The target is a Uma2 family endonuclease from cyanobacteria (Cyanophyceae), possibly just one domain of it. The binding site spans a helix running from Asp84 to Gln95, neighbouring strands that include Leu105, Tyr116 and Trp124, and a loop around Glu43.

Target sequence: MSGGSEEHNCIVGNIYASLLAHLRGSECQIFSADMKVKISLAENDSDFFYYPDVMVTCDPQDTEKYYKSYPCLIVEVLSLSTKDIDKQEKLLNYQSLESLQEYVLVSKTGMKVAIYRRLEVGCWSGEILGKEDCLKLNSVGLTLTMTDIYDEVLIG

The starting binder is a 74-residue, three-helix miniprotein whose first two helices face this site.

Starting binder: QKRRKALEAAADKVLELLAEAKARIKGKKNKSPAARLTEQDIQTFVIFYAFADDVDEDDKRLLWRFAKELYRKR

Modelled complex:
């Protein structure tokens, strides 16, 4: 839907390239931008479709060609406002997705990252990482520094 | 539709909790109104608002401290 800025494009590319190199030869598939995720809410028979900036699925049952259902990792690169109700809904919908282990928000306006981690059934923790921290992606066994994420990006 | 309305109410409640925390620092008598948020909902939205661009750093620290009070066992 909305086009990305130069910063958005570069940050997505940095994360995608690192993950792609790390996952080469594994059973995991990585997608950027144009692969949608399907979230089905049993309670209301509602389906939601989103296009995450980066998505990883390692589930061999995730065979659909035009959408994925079982990602373990989703990364969104964004500028966020407290008035962004659609982003709040998306966050809660992603947390209902049983396969998802980590949901990552990467700021394109400053060197900061929020990460939500599934602890156990129905339980999530959250953390905000600054420029002196590293992003540890336990779902895929990769650690990214802020330099890895923001390489060649002018954050001002 | 019911889910979107619930999400809007949750966001409003987080902002209400922030306002209550600020009032308590100033010595106000009024305590936080009862909310139907789960602990998970509150943690999710506290991180969300602490990450957001339109909340200043003092409000973020206050919100985070208030959230820790609500989740003291974690």

Every structure and binding effect here is a model's prediction, plausible perhaps, but never measured. Substitutions are always in the binder, and each mutant is built from, and compared with, the running best.

## Mutant 1

Q: What follows from Gln40 to Asn and Thr44 to Asn in helix 2, with Leu62 to Glu in helix 3?

A: The mutant is a better predicted binder and becomes the running best. Asn40 keeps glutamine's hydrogen bond to the backbone of target Trp124 and adds contact with Cys123. Asn44 gives up threonine's contacts with target Leu91 and Gln95, stays against Tyr116, and also hydrogen-bonds to the Trp124 backbone. Short amides plausibly suit this exposed strand edge, though no substitution is tested alone. Position 62 makes no lasting target contact either way.

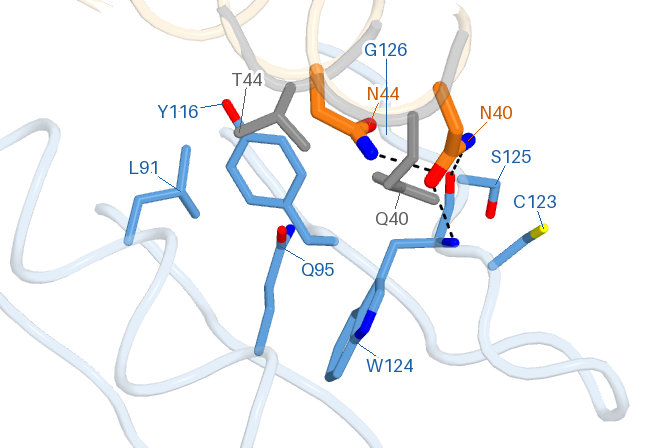
Thr44 to Asn and Gln40 to Asn near target Tyr116 and Trp124, with old side chains gray, new ones orange and target residues blue. Only one of the repeated predictions is pictured each time, with dashes for its possible hydrogen bonds; the description keeps to bonds found in a majority of the models.

## Mutant 2

Q: How does the binder respond to Leu18 to His in helix 1 and Phe51 to Pro in helix 2?

A: It scores far below the running best, and the model cannot place it reliably. Leu18 had touched target Leu92, while Phe51 had filled a pocket formed by Leu105, Val113, Ala114, Ile128 and their neighbours. Proline probably leaves that pocket empty and disturbs the helix.

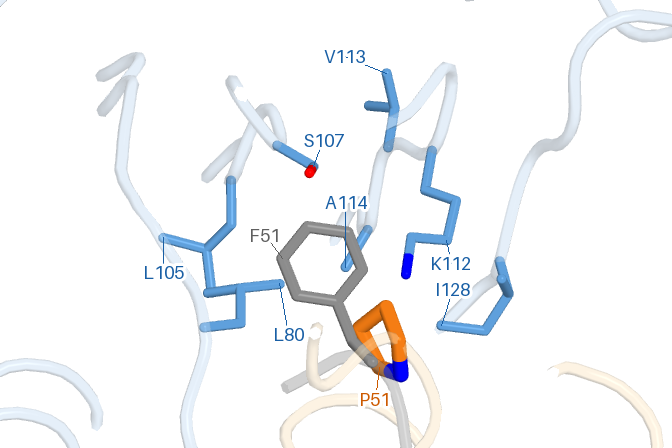
Phe51 to Pro among target Leu105, Lys112, Val113 and Ile128.

## Mutant 3

Q: What about Leu18 to Ala in helix 1 and Phe48 to Ala in helix 2?

A: Predicted affinity falls. Ala18 no longer reaches target Leu92. Ala48 keeps a backbone hydrogen bond to target Tyr116 but loses the ring's contacts with Lys87, Gln88, Leu91 and Leu105. A methyl group is probably too small to cover this largely nonpolar patch.

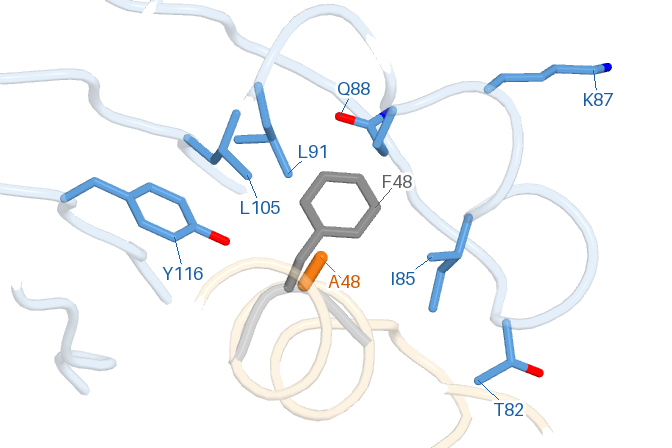
Phe48 to Ala beside target Lys87, Gln88, Leu91 and Leu105.

## Mutant 4

Q: Where do Asn44 to Met and Ala50 to Gln, both in helix 2, leave the design?

A: It is a poorer predicted binder. Met44 adds contacts with target Leu91 and Gln95, and Gln50 leans on Ile128, which alanine only grazed. However, methionine cannot make asparagine's hydrogen bond to the Trp124 backbone, and binder Asp54 loses its salt bridge to target Lys112. Those polar losses may outweigh the extra packing.

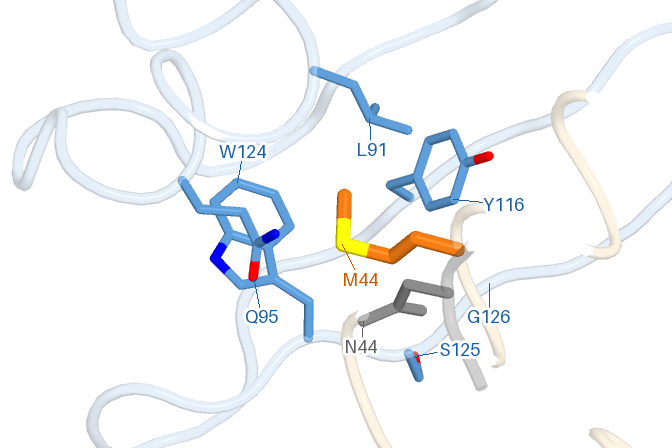
Asn44 to Met near target Leu91, Gln95, Tyr116 and Trp124.

## Mutant 5

Q: What is the effect of Glu20 to Asp in helix 1 with Ala50 to Pro in helix 2?

A: The mutant scores far below the running best, with no trustworthy placement. Glu20 had rested on target Ile85, and Ala50 had only brushed Ile128. Proline lacks the backbone hydrogen that a helix needs, so it may distort the stretch carrying binder Phe48 and Phe51.

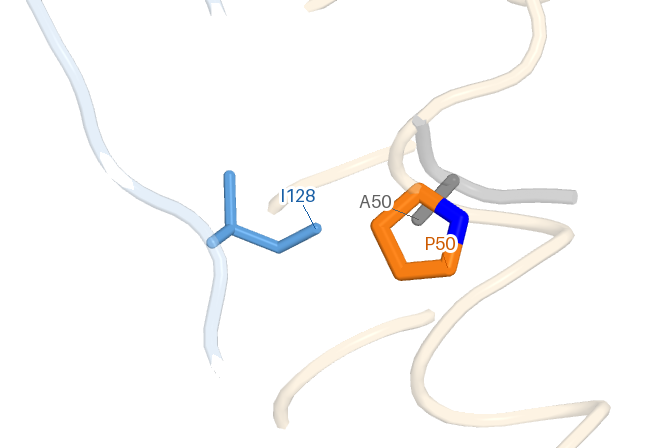
Ala50 to Pro next to target Ile128.

## Mutant 6

Q: How do Lys26 to Phe in helix 1 and Ile47 to Leu in helix 2 fare?

A: They are predicted to stabilize the complex, and both carry forward. Phe26 trades lysine's salt bridge with target Glu43 for packing against Leu41 and Glu43. Leu47 keeps isoleucine's contacts with target Tyr116, Gly126 and Ile128 and adds Glu127. Broader nonpolar coverage at either position could explain the gain.

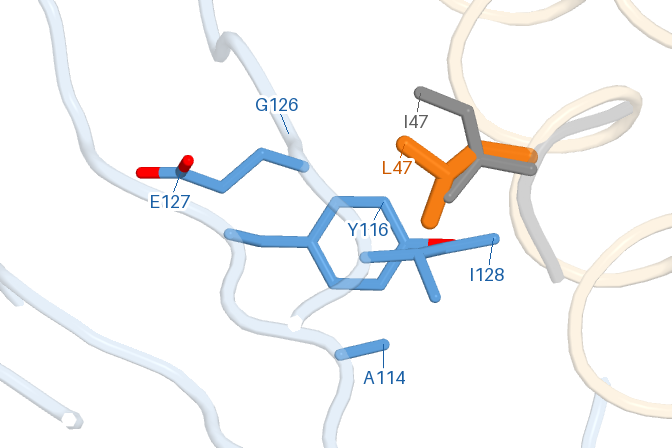
Ile47 to Leu over target Tyr116, Gly126, Glu127 and Ile128.

## Mutant 7

Q: What comes of Leu17 to Ala, Ala21 to Gly and Arg24 to Ile in helix 1, plus Ala52 to Phe in helix 2?

A: Predicted binding is much poorer, and the binder's position becomes uncertain. Arg24 had formed salt bridges with target Asp86 and Glu89, which isoleucine cannot replace. Ala21 had touched target Gln88, while Leu17 and Ala52 lay at the fringe. Lost charge pairing, a looser helix or crowding by the new ring could each contribute.

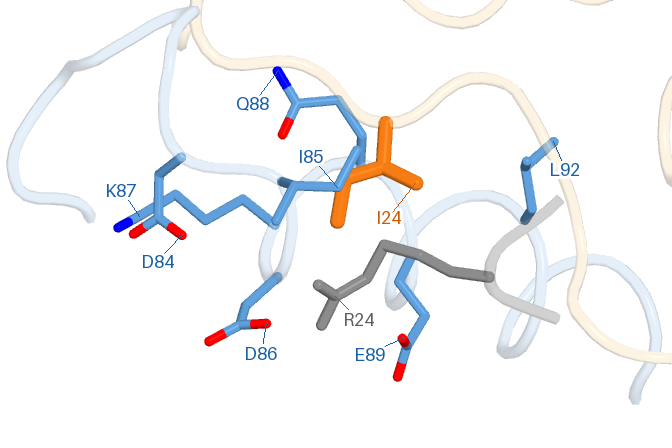
Arg24 to Ile, laid onto the earlier design's pose, near target Ile85, Asp86 and Glu89.

## Mutant 8

Q: Suppose the binder takes Ala21 to Pro in helix 1, Asn30 to Arg in the following loop, and Asp41 to Trp and Leu47 to Ala in helix 2?

A: It scores far lower, and no dependable complex emerges. Proline probably kinks helix 1 where it met target Gln88, and Ala47 is likely too short to cover the strands from Tyr116 to Ile128. Asn30 and Asp41 had hardly met the target.

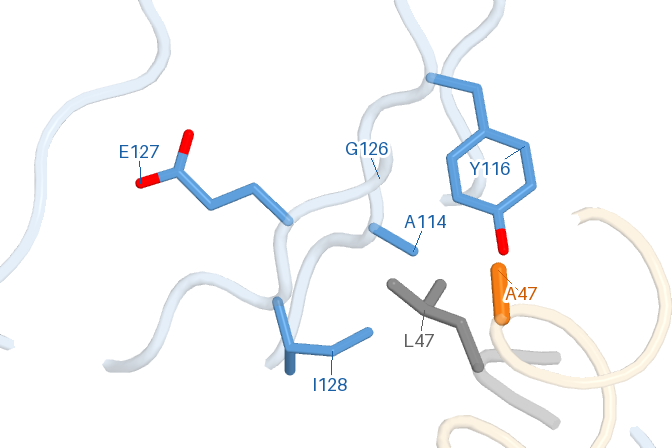
Leu47 to Ala above target Tyr116, Gly126 and Ile128.

## Mutant 9

Q: What happens with Ala21 to Leu in helix 1, Ser32 to Asn in the loop, and Phe48 to Gln and Phe51 to Asp in helix 2?

A: Predicted affinity falls steeply, with no settled binding mode. The two rings had covered target Leu91, Leu105 and the adjoining pocket. Burying polar groups there, especially a charged aspartate, is probably costly. Leu21 also adds bulk where alanine met target Gln88, while Ser32 had only skimmed Glu43.

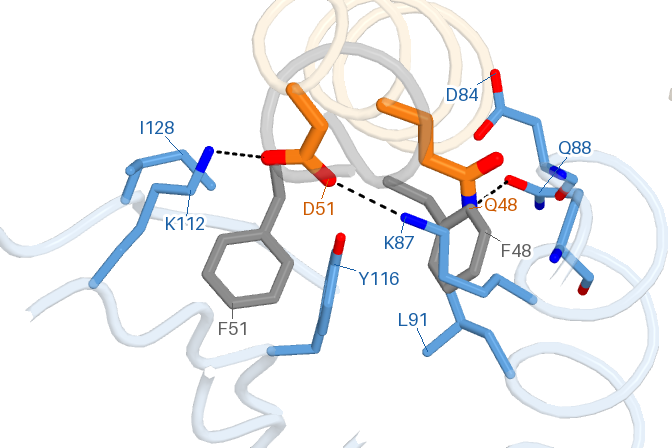
Phe51 to Asp and Phe48 to Gln near target Leu91, Lys112, Tyr116 and Ile128.

## Mutant 10

Q: How does helix 1 take Leu18 to Tyr and Ile25 to Leu?

A: The pair is predicted to destabilize the complex greatly. Tyr18 still touches target Leu92. Leu25 keeps isoleucine's contacts with target Asn44, Glu89, Leu92 and Asn93 but loses the target's Phe48. Elsewhere, binder Arg24 slips off target Ile85 and binder Phe51 off Val106. These modest changes do not fully explain so large a drop.

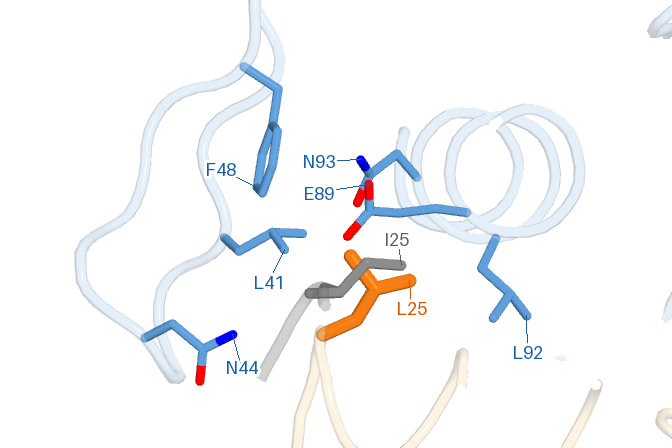
Ile25 to Leu among target Phe48, Glu89, Leu92 and Asn93.

## Mutant 11

Q: What results from Leu47 to Ala and Phe48 to Lys in helix 2?

A: The mutant is a far poorer predicted binder, and its placement is unreliable. Alanine removes most of the side chain that lay over target Tyr116 and Ile128. Lysine brings a positive charge to where the ring met target Leu91, Leu105 and the likewise positive Lys87. Both plausibly undermine the nonpolar core.

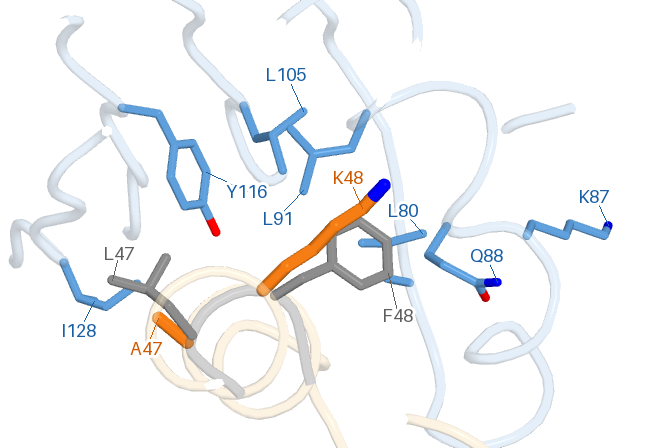
Phe48 to Lys and Leu47 to Ala near target Lys87, Leu91, Tyr116 and Ile128.

## Mutant 12

Q: What do Ser32 to Asn in the loop and Phe51 to Trp in helix 2 bring?

A: The mutant scores below the running best. Trp51 touches the same pocket residues as phenylalanine and adds a hydrogen bond to the backbone of target Lys112, while Asn32 meets Glu43 more fully than serine did. The contacts do not explain the decline, though the larger ring may strain the pocket.

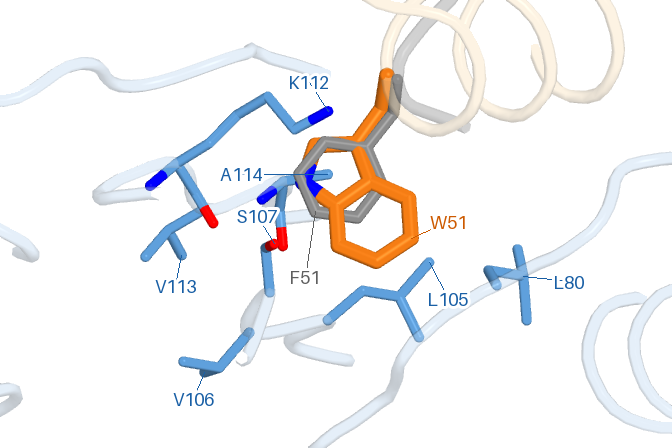
Phe51 to Trp among target Leu80, Leu105, Lys112 and Ala114.

## Mutant 13

Q: And Phe48 to Leu in helix 2, with Asp54 to Asn in the loop after it?

A: Predicted affinity rises, making this the running best. Leu48 keeps the contacts with target Lys87, Leu91 and Tyr116, and exchanges Leu105 for Gln88. Asn54 replaces a salt bridge to target Lys112 with a hydrogen bond. Set beside the alanine, glutamine and lysine mutants, this suggests that position 48 needs nonpolar bulk but not necessarily a ring. Either substitution could supply the gain.

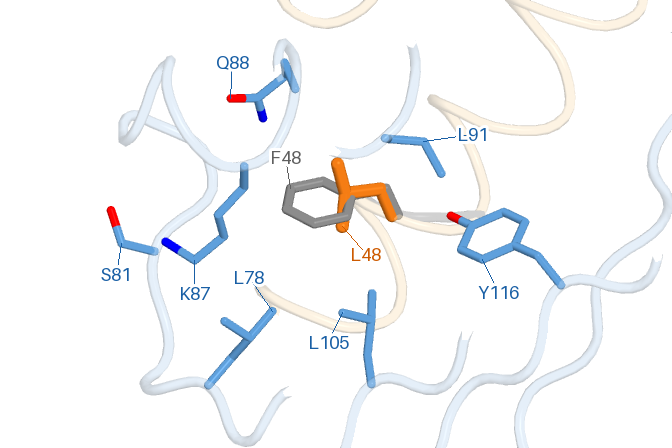
Phe48 to Leu beside target Lys87, Gln88, Leu91 and Leu105.

## Mutant 14

Q: What does the model make of Phe26 to Pro in helix 1 and Leu47 to Lys in helix 2?

A: It scores the mutant far lower and finds no convincing complex. Proline removes the ring that lay against target Glu43 and may distort helix 1. Lysine puts a charge where leucine covered target Tyr116 and Ile128, and nearby Glu127 apparently does not compensate.

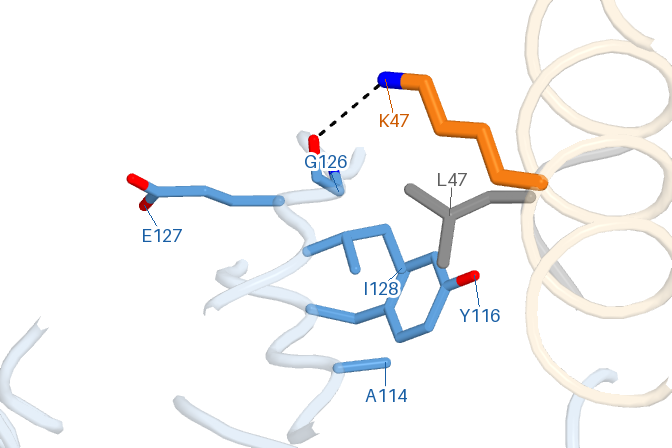
Leu47 to Lys near target Tyr116, Glu127 and Ile128.

## Mutant 15

Q: How do Arg24 to His in helix 1 and Asn44 to Met in helix 2 turn out?

A: They are predicted to destabilize the complex. Shorter and mostly neutral, His24 loses arginine's packing against target Ile85 and its salt bridges to Asp86 and Glu89. Met44 stays against target Tyr116 and adds Trp124. The lost charge pairing is a likely cause, although Met44 has now appeared in two poorer predicted binders.

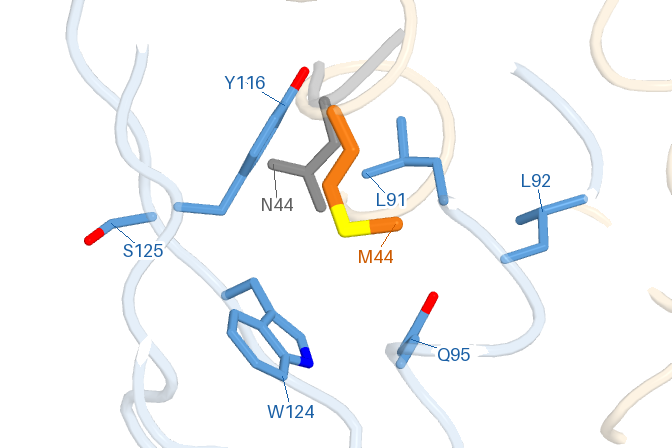
Asn44 to Met near target Leu91, Tyr116 and Trp124.

## Mutant 16

Q: What follows from Leu17 to Asn and Leu18 to Gly in helix 1, Asp53 to Asn in helix 2, and Lys60 to Arg in helix 3?

A: The mutant scores above the running best, and all four are kept. Position 17 shifts from target Gln88 to Ile85, and Gly18 gives up Leu92 and only grazes Gln88. Binder Val14 gains a backbone hydrogen bond to Gln88, and Ala21 moves onto Glu89, so smaller side chains may let helix 1 settle differently. Asn53 now brushes target Asp84, where a neutral amide may avoid repulsion. Position 60 stays clear of the target.

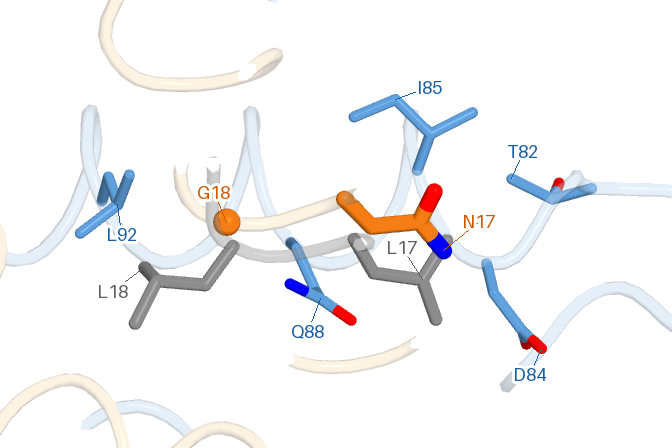
Leu17 to Asn and Leu18 to Gly near target Ile85, Gln88 and Leu92.

## The resulting design

Mutant 16 is the overall best, combining the substitutions of mutants 1, 6, 13 and 16. It is a far better predicted binder than the start, with a confidently modelled interface.

Final binder: QKRRKALEAAADKVLENGAEAKARIFGKKNKSPAARLTENDIQNFVLLYAFANNVDEDDRRELWRFAKELYRKR

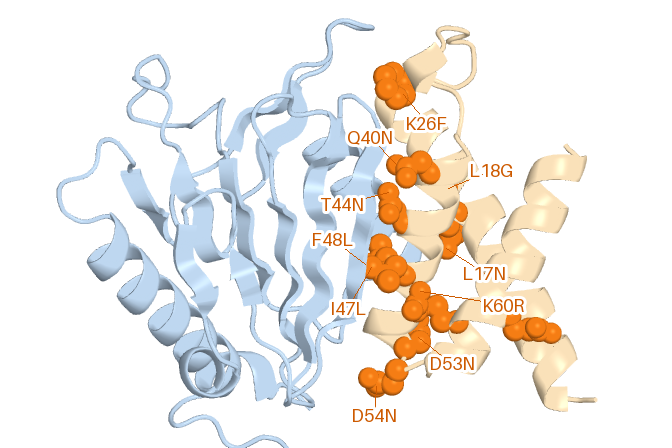
The whole final complex, with the target pale blue, the binder pale orange and side chains that differ from the start as orange spheres.

## What this target wants

The predictions favor a nonpolar core on binder helix 2: Phe51 in the pocket around target Leu105 and Ala114, Leu47 over Tyr116 and Ile128, and Leu48 and Phe45 against Gln88 and Leu91. Around it, they favor short amides, with binder Asn40 and Asn44 at the backbone of target Trp124 and Asn54 at Lys112.

On helix 1, they favor a positive Arg24 facing target Asp86 and Glu89, a branched Ile25 against Leu92, and a ring at 26 beside Leu41 and Glu43. Position 18 tolerates glycine.

They disfavor prolines in these helices, charged or very small side chains at 47, 48 and 51, tryptophan at 51, methionine at 44, and Tyr18 paired with Leu25. Since every mutant combines substitutions, each single-position preference remains an inference.